Client: The target is GHMP kinase from Flavobacteriaceae.

Target sequence: MEQTFYSHGKLLLTAEYLVLDGAKALALPSKMGQFLHVKTIPKPQIIWTSFDVDNSVWFQDILPFEAIINSQADANSEPSIKQTLLAILHEAYKLNPLFLSEKNGYEVQTTLTFSRHWGLGTSSTLINNIAQWTQTNAYLLLQNSFGGSGYDIACAKHKQPIVYELQHGNPKVTPVFFRPHFTANIYFLYLNQKQSSKTAIANYRKKQHDLDDEVPKINQITQSLLEANDLNLFANLLEKHENLMSTILEIQTVKEYLFADFDGVVKSLGAWGGDFVMVVCRQNPAAYFKAKGYPVLIPYDNMIL

Starting minibinder: MSLRELIRRAVNKYKDDSVQLQLNLINMFHELYGDSVSEENKEGFRKELKEFFREKAENPDMTEEETVERLLEIFKKYS

In silico complex, binder last:
């Protein structure tokens, strides 16, 4: 018997730090994600192979059922890839013992449709796929194995945009409608320079006590983005969000730092100076960014589910 | 797995991203205790966690063991 599971990556569009202060964070599911293919084999073991987007193998092992069932966490060290996978599968077994109850085993292959370095949710998509395969709860599987943020799983589980918020300290996920009609003017650009987010995180933490007035501003931007029916309004809201975060984080915007002469809006996503930025402009910007050394540009309709 | 070990694993996984670590710990608290803890205590947990990570950022000498023990104390205080 063969089964195939697919989980979508995610992109955090708003509130990328202020979600900790109760701001409403808009997250978009990506078309890119992770496959998990399962094939029955005659031995009670799991043959596991994980492929990156270029089909290179980045992990391969054979996991006898006994090793999964008897897996014990090593409290004193950072786990290897193998130990992490065994822990996930062990927790899946605890939640559903029928998963490993047969004489037959499995050949499992995972395939990313994005580079595993792109920060689109390699771990969260894997856990959601394993949960679907083993018929277990993805949030419990995450928490009982090695932990993770709830919105990563929510995006992987939901095939539509979500708003994540901490409502009186409670994580709350609300599916929302977000389908701009002007997507031909929206792109995602991969930044291939590894700028550290450590400065942004440090500056955010120093200011956290002073951000209560900023949360309503972010919430209004998030709500207005969901309601925007005009490209200029949408672009202005993204720019307002970017400038507000630049002030809070005391860091130049990506546009100021890398693309000062660009005719359009450049909006950071996630950890600021990391993986992707959103680009909004009236003309196809591919030649501009290629000339600047940034050839990975993905149209909105090819990126967002 | 014990609460201490869940916390240690999270601290190690997100040692370079305290925003993701905080979100992870809030989700962990909610999944472990959400049905038995008041909204006041859930909000208190979030706020004390926020203050702890501000303190940690200002004290680069804090060890992993001290971090884990401080987080465990916060979990126990609000659960």
């Amino acid at each position: 018997m063969e089964q195939t599971f697919y989980s979508h990556g995610k992109l955090l569009l708003t509130a990328e730090y202020l979600v900790l202060d109760g701001a409403k964070a808009l997250a978009l599911p990506s078309k890119m994600g992770q496959f998990l293919h399962v094939k029955t084999i005659p031995k009670p073991q799991i043959i596991w192979t994980s492929f990156d987007v270029d089909n290179s193998v980045w992990f391969q092992d054979i996991l006898p059922f006994e090793a999964i069932i008897n897996s014990q966490a090593d409290a004193n060290s950072e786990p290897s890839i193998k130990q992490t996978l065994l822990a996930i599968l062990h927790e899946a077994y605890k939640l559903n013992p029928l998963f490993l109850s047969e004489k037959n085993g499995y050949e499992v292959q995972t395939t990313l449709t994005f580079s595993r370095h792109w920060g689109l949710g390699t771990s969260s998509t894997l856990i959601n796929n394993i949960a679907q395969w083993t018929q277990t709860n993805a949030y419990l599987l995450l928490q009982n194995s090695f932990g993770g943020s709830g919105y990563d799983i929510a995006c992987a589980k939901h095939k539509q945009p979500i708003v994540y918020e901490l409502q009186h300290g409670n994580p709350k996920v609300t599916p929302v409608f977000f389908r701009p009609h002007f997507t031909a003017n929206i792109y995602f650009l991969y930044l291939n320079q590894k700028q550290s987010s450590k400065t942004a995180i440090a500056n955010y933490r120093k200011k956290q006590h002073d951000l209560d007035d900023e949360v309503p501003k972010i919430n209004q931007i998030t709500q207005s983005l969901l309601e925007a029916n005009d490209l200029n309004l949408f672009a202005n809201l993204l720019e307002k969000h970017e400038n507000l975060m630049s002030t809070i984080l005391e860091i130049q915007t990506v546009k100021e730092y890398l693309f000062a002469d660009f005719d359009g809006v450049v909006k950071s996503l996630g950890a600021w100076g990391g993986d992707f930025v959103m680009v909004v402009c009236r003309q196809n910007p591919a030649a501009y960014f290629k000339a600047k050394g940034y050839p990975v540009l993905i149209p909105y309709d090819n990126m967002i589910l | 797995m014990s609460l201490r070990e869940l916390i240690r694993r999270a601290v190690n996984k997100y040692k370079d991203d305290s925003v993701q670590l905080q979100l992870n710990l809030i989700n962990m608290f909610h999944e472990l205790y959400g049905d038995s803890v008041s909204e006041e205590n859930k909000e208190g947990f979030r706020k004390e966690l926020k203050e702890f990570f501000r303190e940690k950022a200002e004290n680069p000498d804090m060890t992993e063991e001290e971090t884990v023990e401080r987080l465990l104390e916060i979990f126990k205080k609000y659960s």

Consultant: All structures and effects on binding here are computed predictions, not measurements.

Client: What comes of N to A at position 27 of the binder? The asparagine only grazes the target's Q143, G148, G150 and P171.

Consultant: The variant ranks about the same, so the starting design remains the parent. Alanine keeps those faint contacts except P171, suggesting that the amide contributes little here.

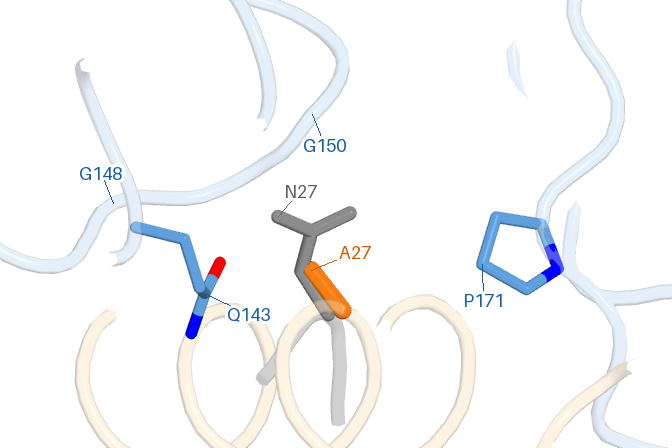
N to A at position 27, with the old side chain gray, the new one orange, and target Q143, G148, G150 and P171 blue. Dashes in these pictures mark polar contacts in a single prediction; a bond that most other predictions lack is treated as absent in the text.

Client: And K to V at position 13 with L to I at position 23? K13 lies against target F146 and hydrogen-bonds to the G147 backbone, while L23 rests on target V19 and L20.

Consultant: Predicted binding is essentially unchanged, and the parent stays. V13 keeps F146 but loses the hydrogen bond, and I23 shifts to target Y151 and Y164. Isoleucine may simply trade one hydrophobic contact for another.

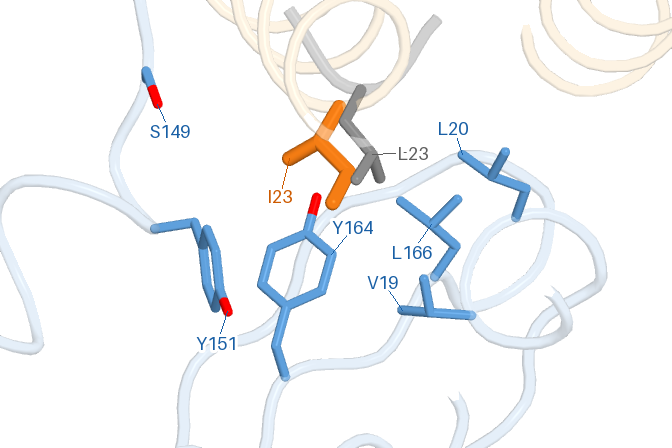
L to I at position 23, among target V19, L20, Y151 and Y164.

Client: What about S to D at position 18? This serine in helix 2 just brushes target I201 and R205.

Consultant: It ranks better and becomes the parent. The backbone of D18 hydrogen-bonds to target R205, which also gains a hydrogen bond from binder Q22 and packing from binder F53. The benefit may come from several residues settling around that arginine.

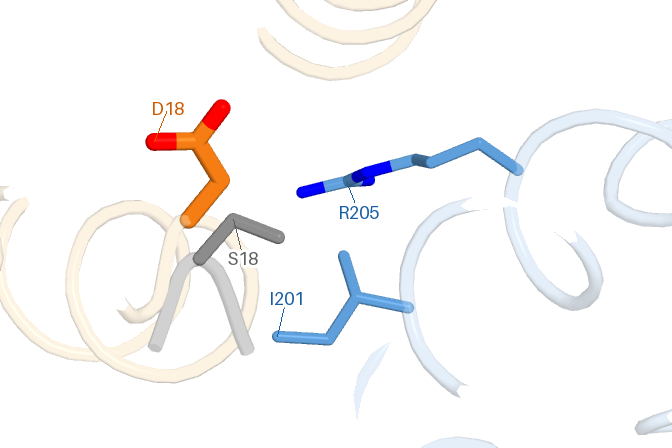
S to D at position 18, beside target I201 and R205.

Client: How does D to F at position 17 fare? That loop aspartate leans on target I201.

Consultant: The mutation is predicted to weaken binding and is dropped. Phenylalanine hardly reaches I201, and binder D16 loses its salt bridge to target K198. A bulky ring probably unsettles the loop.

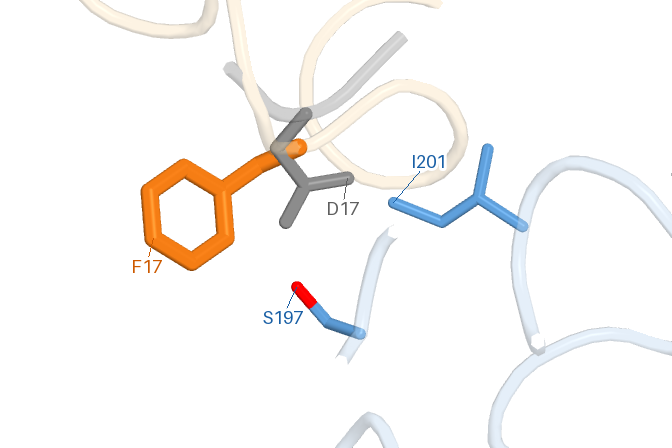
D to F at position 17, near target S197 and I201.

Client: Suppose D to G at position 17 comes with R to G at position 54. D17 contacts target I201, while R54, in helix 3, skims target H209.

Consultant: This variant is inferior by the score and is set aside. G17 has no stable target contact, G54 only grazes target R205, and binder Q22 loses its bond to that arginine. Glycine could loosen either the loop or the helix, and the two effects cannot be separated.

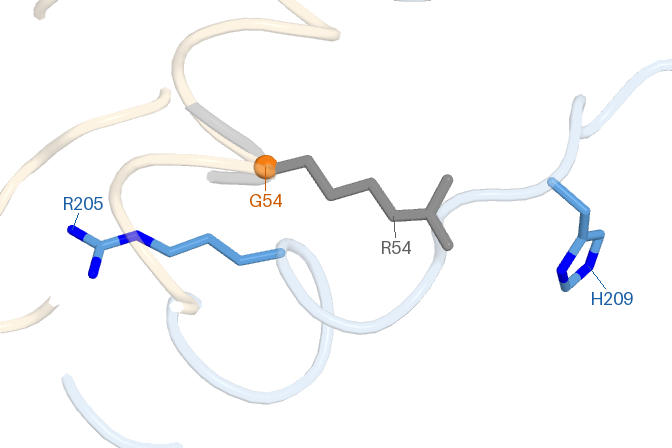
R to G at position 54, with target R205 and H209.

Client: What does L to Y at position 23 do? In the parent, this helix 2 leucine nestles against target L20, S149 and Y164.

Consultant: It ranks worse, so leucine stays. Tyrosine sits on target V19 and L20, and binder K15 and D16 lose their salt bridges to target E78 and K198. The larger ring may shift how the binder sits.

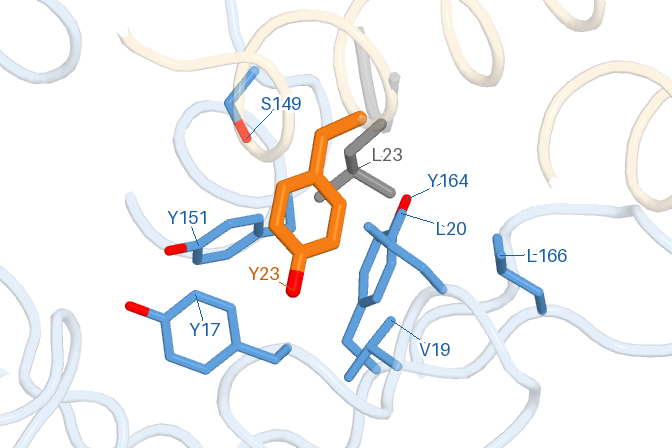
L to Y at position 23, among target V19, L20, S149 and Y164.

Client: And D to A at position 17 with L to F at position 23? The aspartate meets target I201, and the leucine target L20, S149 and Y164.

Consultant: The pair is predicted to weaken binding greatly and is discarded. No reliable bound arrangement emerges, so there are no contacts to interpret. Crowding at 23 would fit the tyrosine result, but losing D17 may also matter.

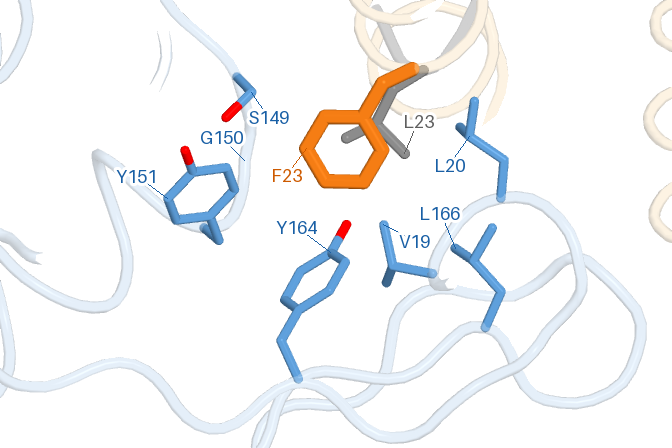
L to F at position 23, with target L20, S149 and Y164.

Client: What about R to H at position 46? This helix 3 arginine hydrogen-bonds to the backbone of target L20 and touches G169.

Consultant: The variant is superior by the score and is the new parent. Histidine keeps G169 and gives up the hydrogen bond, while binder N27 gains one to the backbone of target G148. A shorter side chain may fit more easily by the target loop, though the contacts offer no clear explanation.

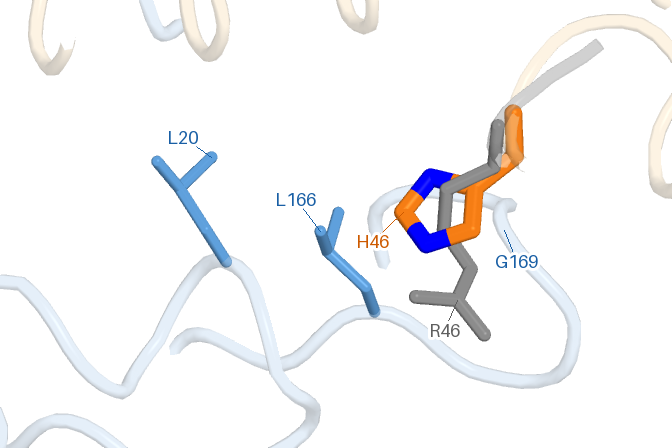
R to H at position 46, near target L20, L166 and G169.

Client: How about Q to F at position 22? The glutamine lies on target L20 and hydrogen-bonds to R205.

Consultant: It ranks far worse and is not kept. Phenylalanine retains L20 but cannot make the hydrogen bond. Binder D18 also loses its bond to R205, and binder D17 and V19 come away from target I201. The amide seems to help hold this patch together.

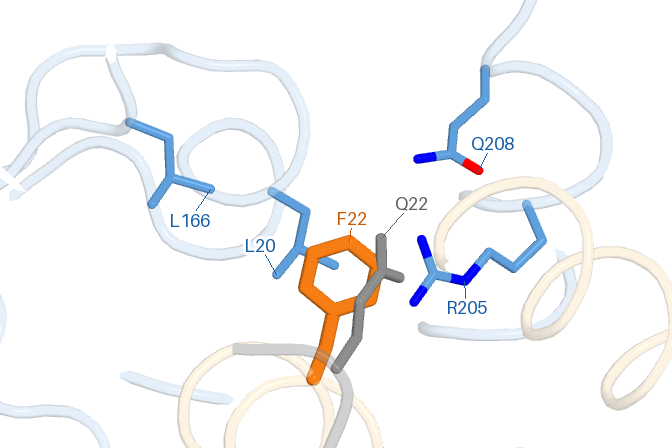
Q to F at position 22, beside target L20 and R205.

Client: Take D to S at position 18 with N to F at position 27. D18 bonds through its backbone to target R205, while N27 bonds to the target's G148 backbone and touches S149.

Consultant: The score is about level, and the parent stands. S18 keeps the backbone bond and adds a side-chain bond to R205, while F27 lies across target Y139, S149 and G150. A negative charge at 18 therefore looks dispensable in this setting, although the mutations could offset each other.

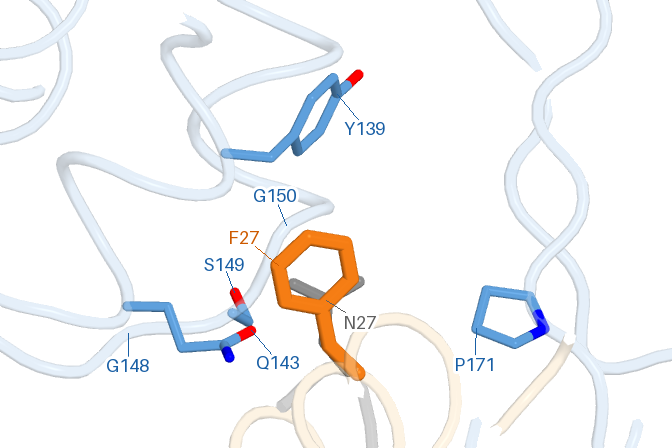
N to F at position 27, with target Y139, G148, S149 and G150.

Client: What of N to L at position 12 with M to R at position 28? N12, in helix 1, hydrogen-bonds to the backbone of target A75, and M28, in helix 2, scarcely reaches target Q143.

Consultant: Together they are predicted to strengthen binding, and both enter the parent. L12 has no lasting target contact, whereas R28 lies along Q143 and hydrogen-bonds to its backbone. Binder M1 and R8 also gain bonds to target E91 and S77. Arginine's long reach plausibly suits a backbone carbonyl, but neither mutation can be credited alone.

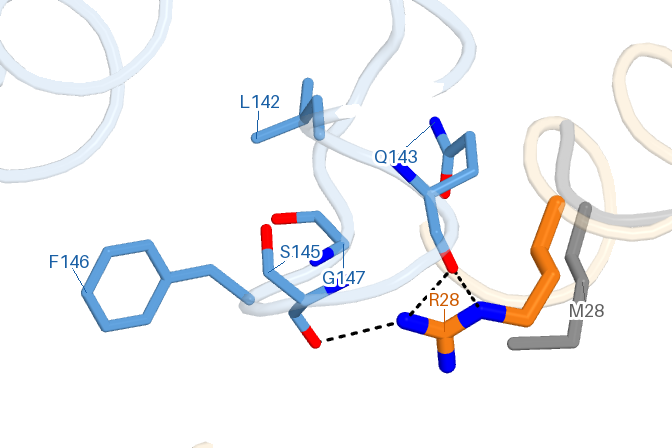
M to R at position 28, near target L142, Q143 and F146.

Client: And R to K at position 54, where the arginine brushes target Q208 and H209?

Consultant: The ranking hardly moves, so arginine remains. Lysine just skims H209, as might be expected for a similar side chain at the rim of the interface.

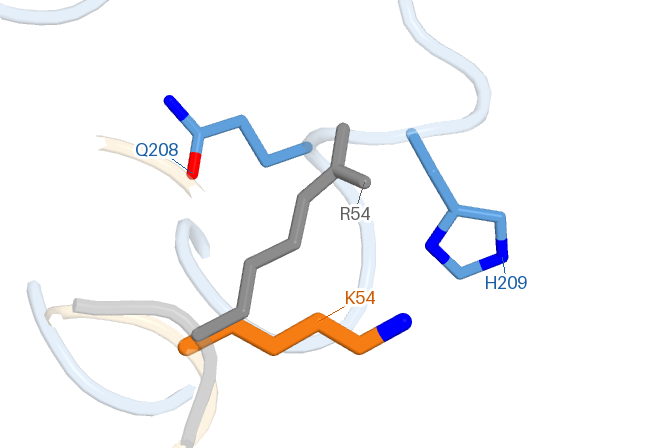
R to K at position 54, beside target Q208 and H209.

Client: What happens with Q to M at position 22 and N to T at position 27? Q22 touches target L20 and bonds to R205, while N27 now touches target S149 and bonds to Y164.

Consultant: That variant is far inferior by the score and is dropped. M22 contacts L20 and R205 without a hydrogen bond, and T27 exchanges Y164 for bonds to the backbone of target G148 and S149. The missing amide at 22 is a plausible cause, given the phenylalanine result there, but threonine, a poor helix former, may contribute.

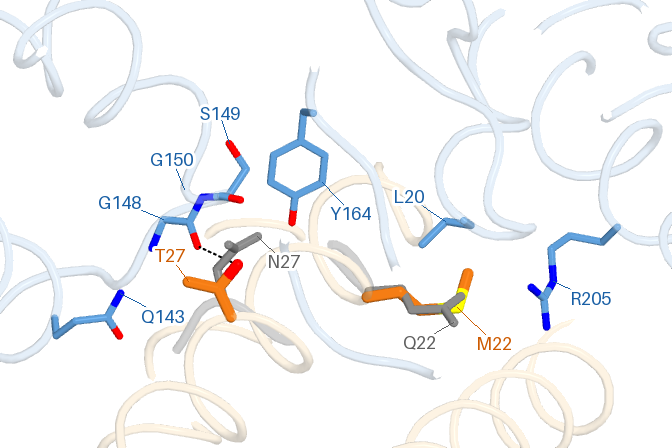
Q to M at position 22 and N to T at position 27, with target L20, S149, Y164 and R205.

Client: Consider E to R at position 5 with R to F at position 28. E5 rests on target A73, and R28 holds target Q143 by packing and a backbone hydrogen bond.

Consultant: The pair ranks worse, leaving the parent in place. R5 moves to target A75, and F28 still touches Q143 but makes no bond. The bonds from binder M1 and R8 to target E91 and S77 also disappear. Those polar losses may explain the drop, with either mutation responsible.

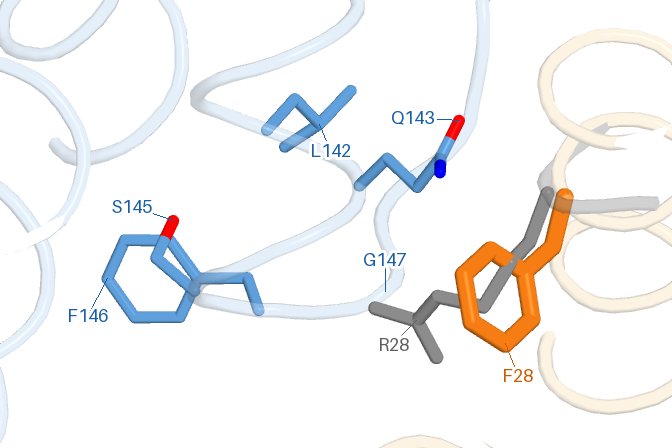
R to F at position 28, near target L142, Q143 and F146.

Client: What about L to P at position 23, replacing the leucine against target L20, S149 and Y164?

Consultant: It is predicted to weaken binding sharply and is rejected. The binder has no dependable placement on the target. Proline lacks the backbone hydrogen a helix needs, so it probably distorts helix 2 as well as removing leucine's packing.

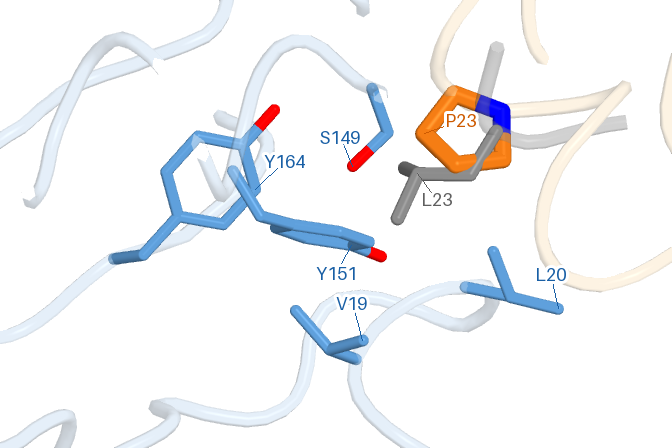
L to P at position 23, among target L20, S149 and Y164.

Client: And R to Y at position 8? This helix 1 arginine hydrogen-bonds to the backbone of target D74, N76 and S77.

Consultant: The variant ranks roughly alongside the parent and is not adopted. Tyrosine lies against target A75 and S77, so packing on this loop may compensate for the lost bonds.

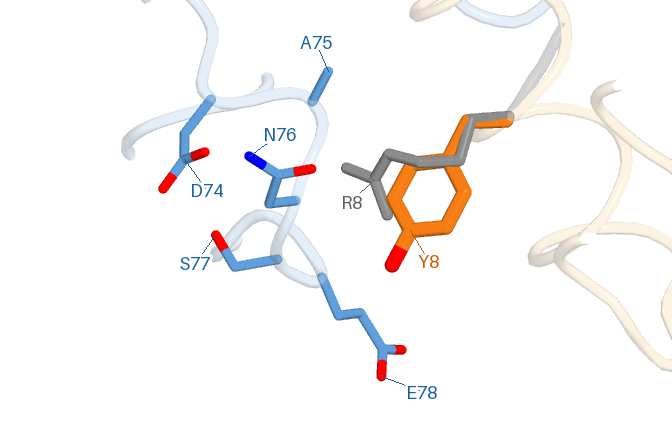
R to Y at position 8, with target D74, A75, N76 and S77.

Client: Which design is best overall?

Consultant: It combines N to L at position 12, S to D at position 18, M to R at position 28 and R to H at position 46. It ranks far better than the start, with a confidently predicted interface.

Final sequence: MSLRELIRRAVLKYKDDDVQLQLNLINRFHELYGDSVSEENKEGFHKELKEFFREKAENPDMTEEETVERLLEIFKKYS

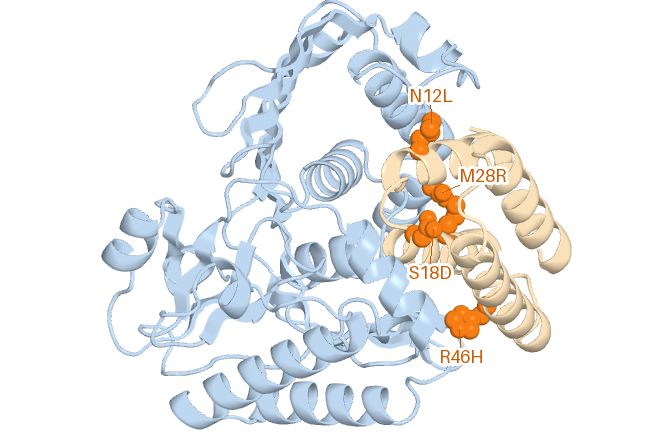
The final complex, with the target pale blue, the binder pale orange and the mutated side chains as orange spheres.

Client: So what does this target want from a binder?

Consultant: The predictions favor an intact helix 2, with binder V19, L23 and I26 covering the target's hydrophobic surface around L20, Y164 and L166. Position 23 suits leucine or apparently isoleucine. Around that core, they favor polar anchors: glutamine at 22 and the backbone of a small polar residue at 18 for target R205, and probably arginine at 28 for target Q143. Aspartate is preferred at 17, and histidine over arginine at 46.

Binder positions 8, 27 and 54 tolerate some substitutions without a predicted gain. The predictions argue against aromatic rings or proline at 23, hydrophobic replacements at 22, and giving up the loop aspartate at 17, although part of that evidence comes from paired mutations.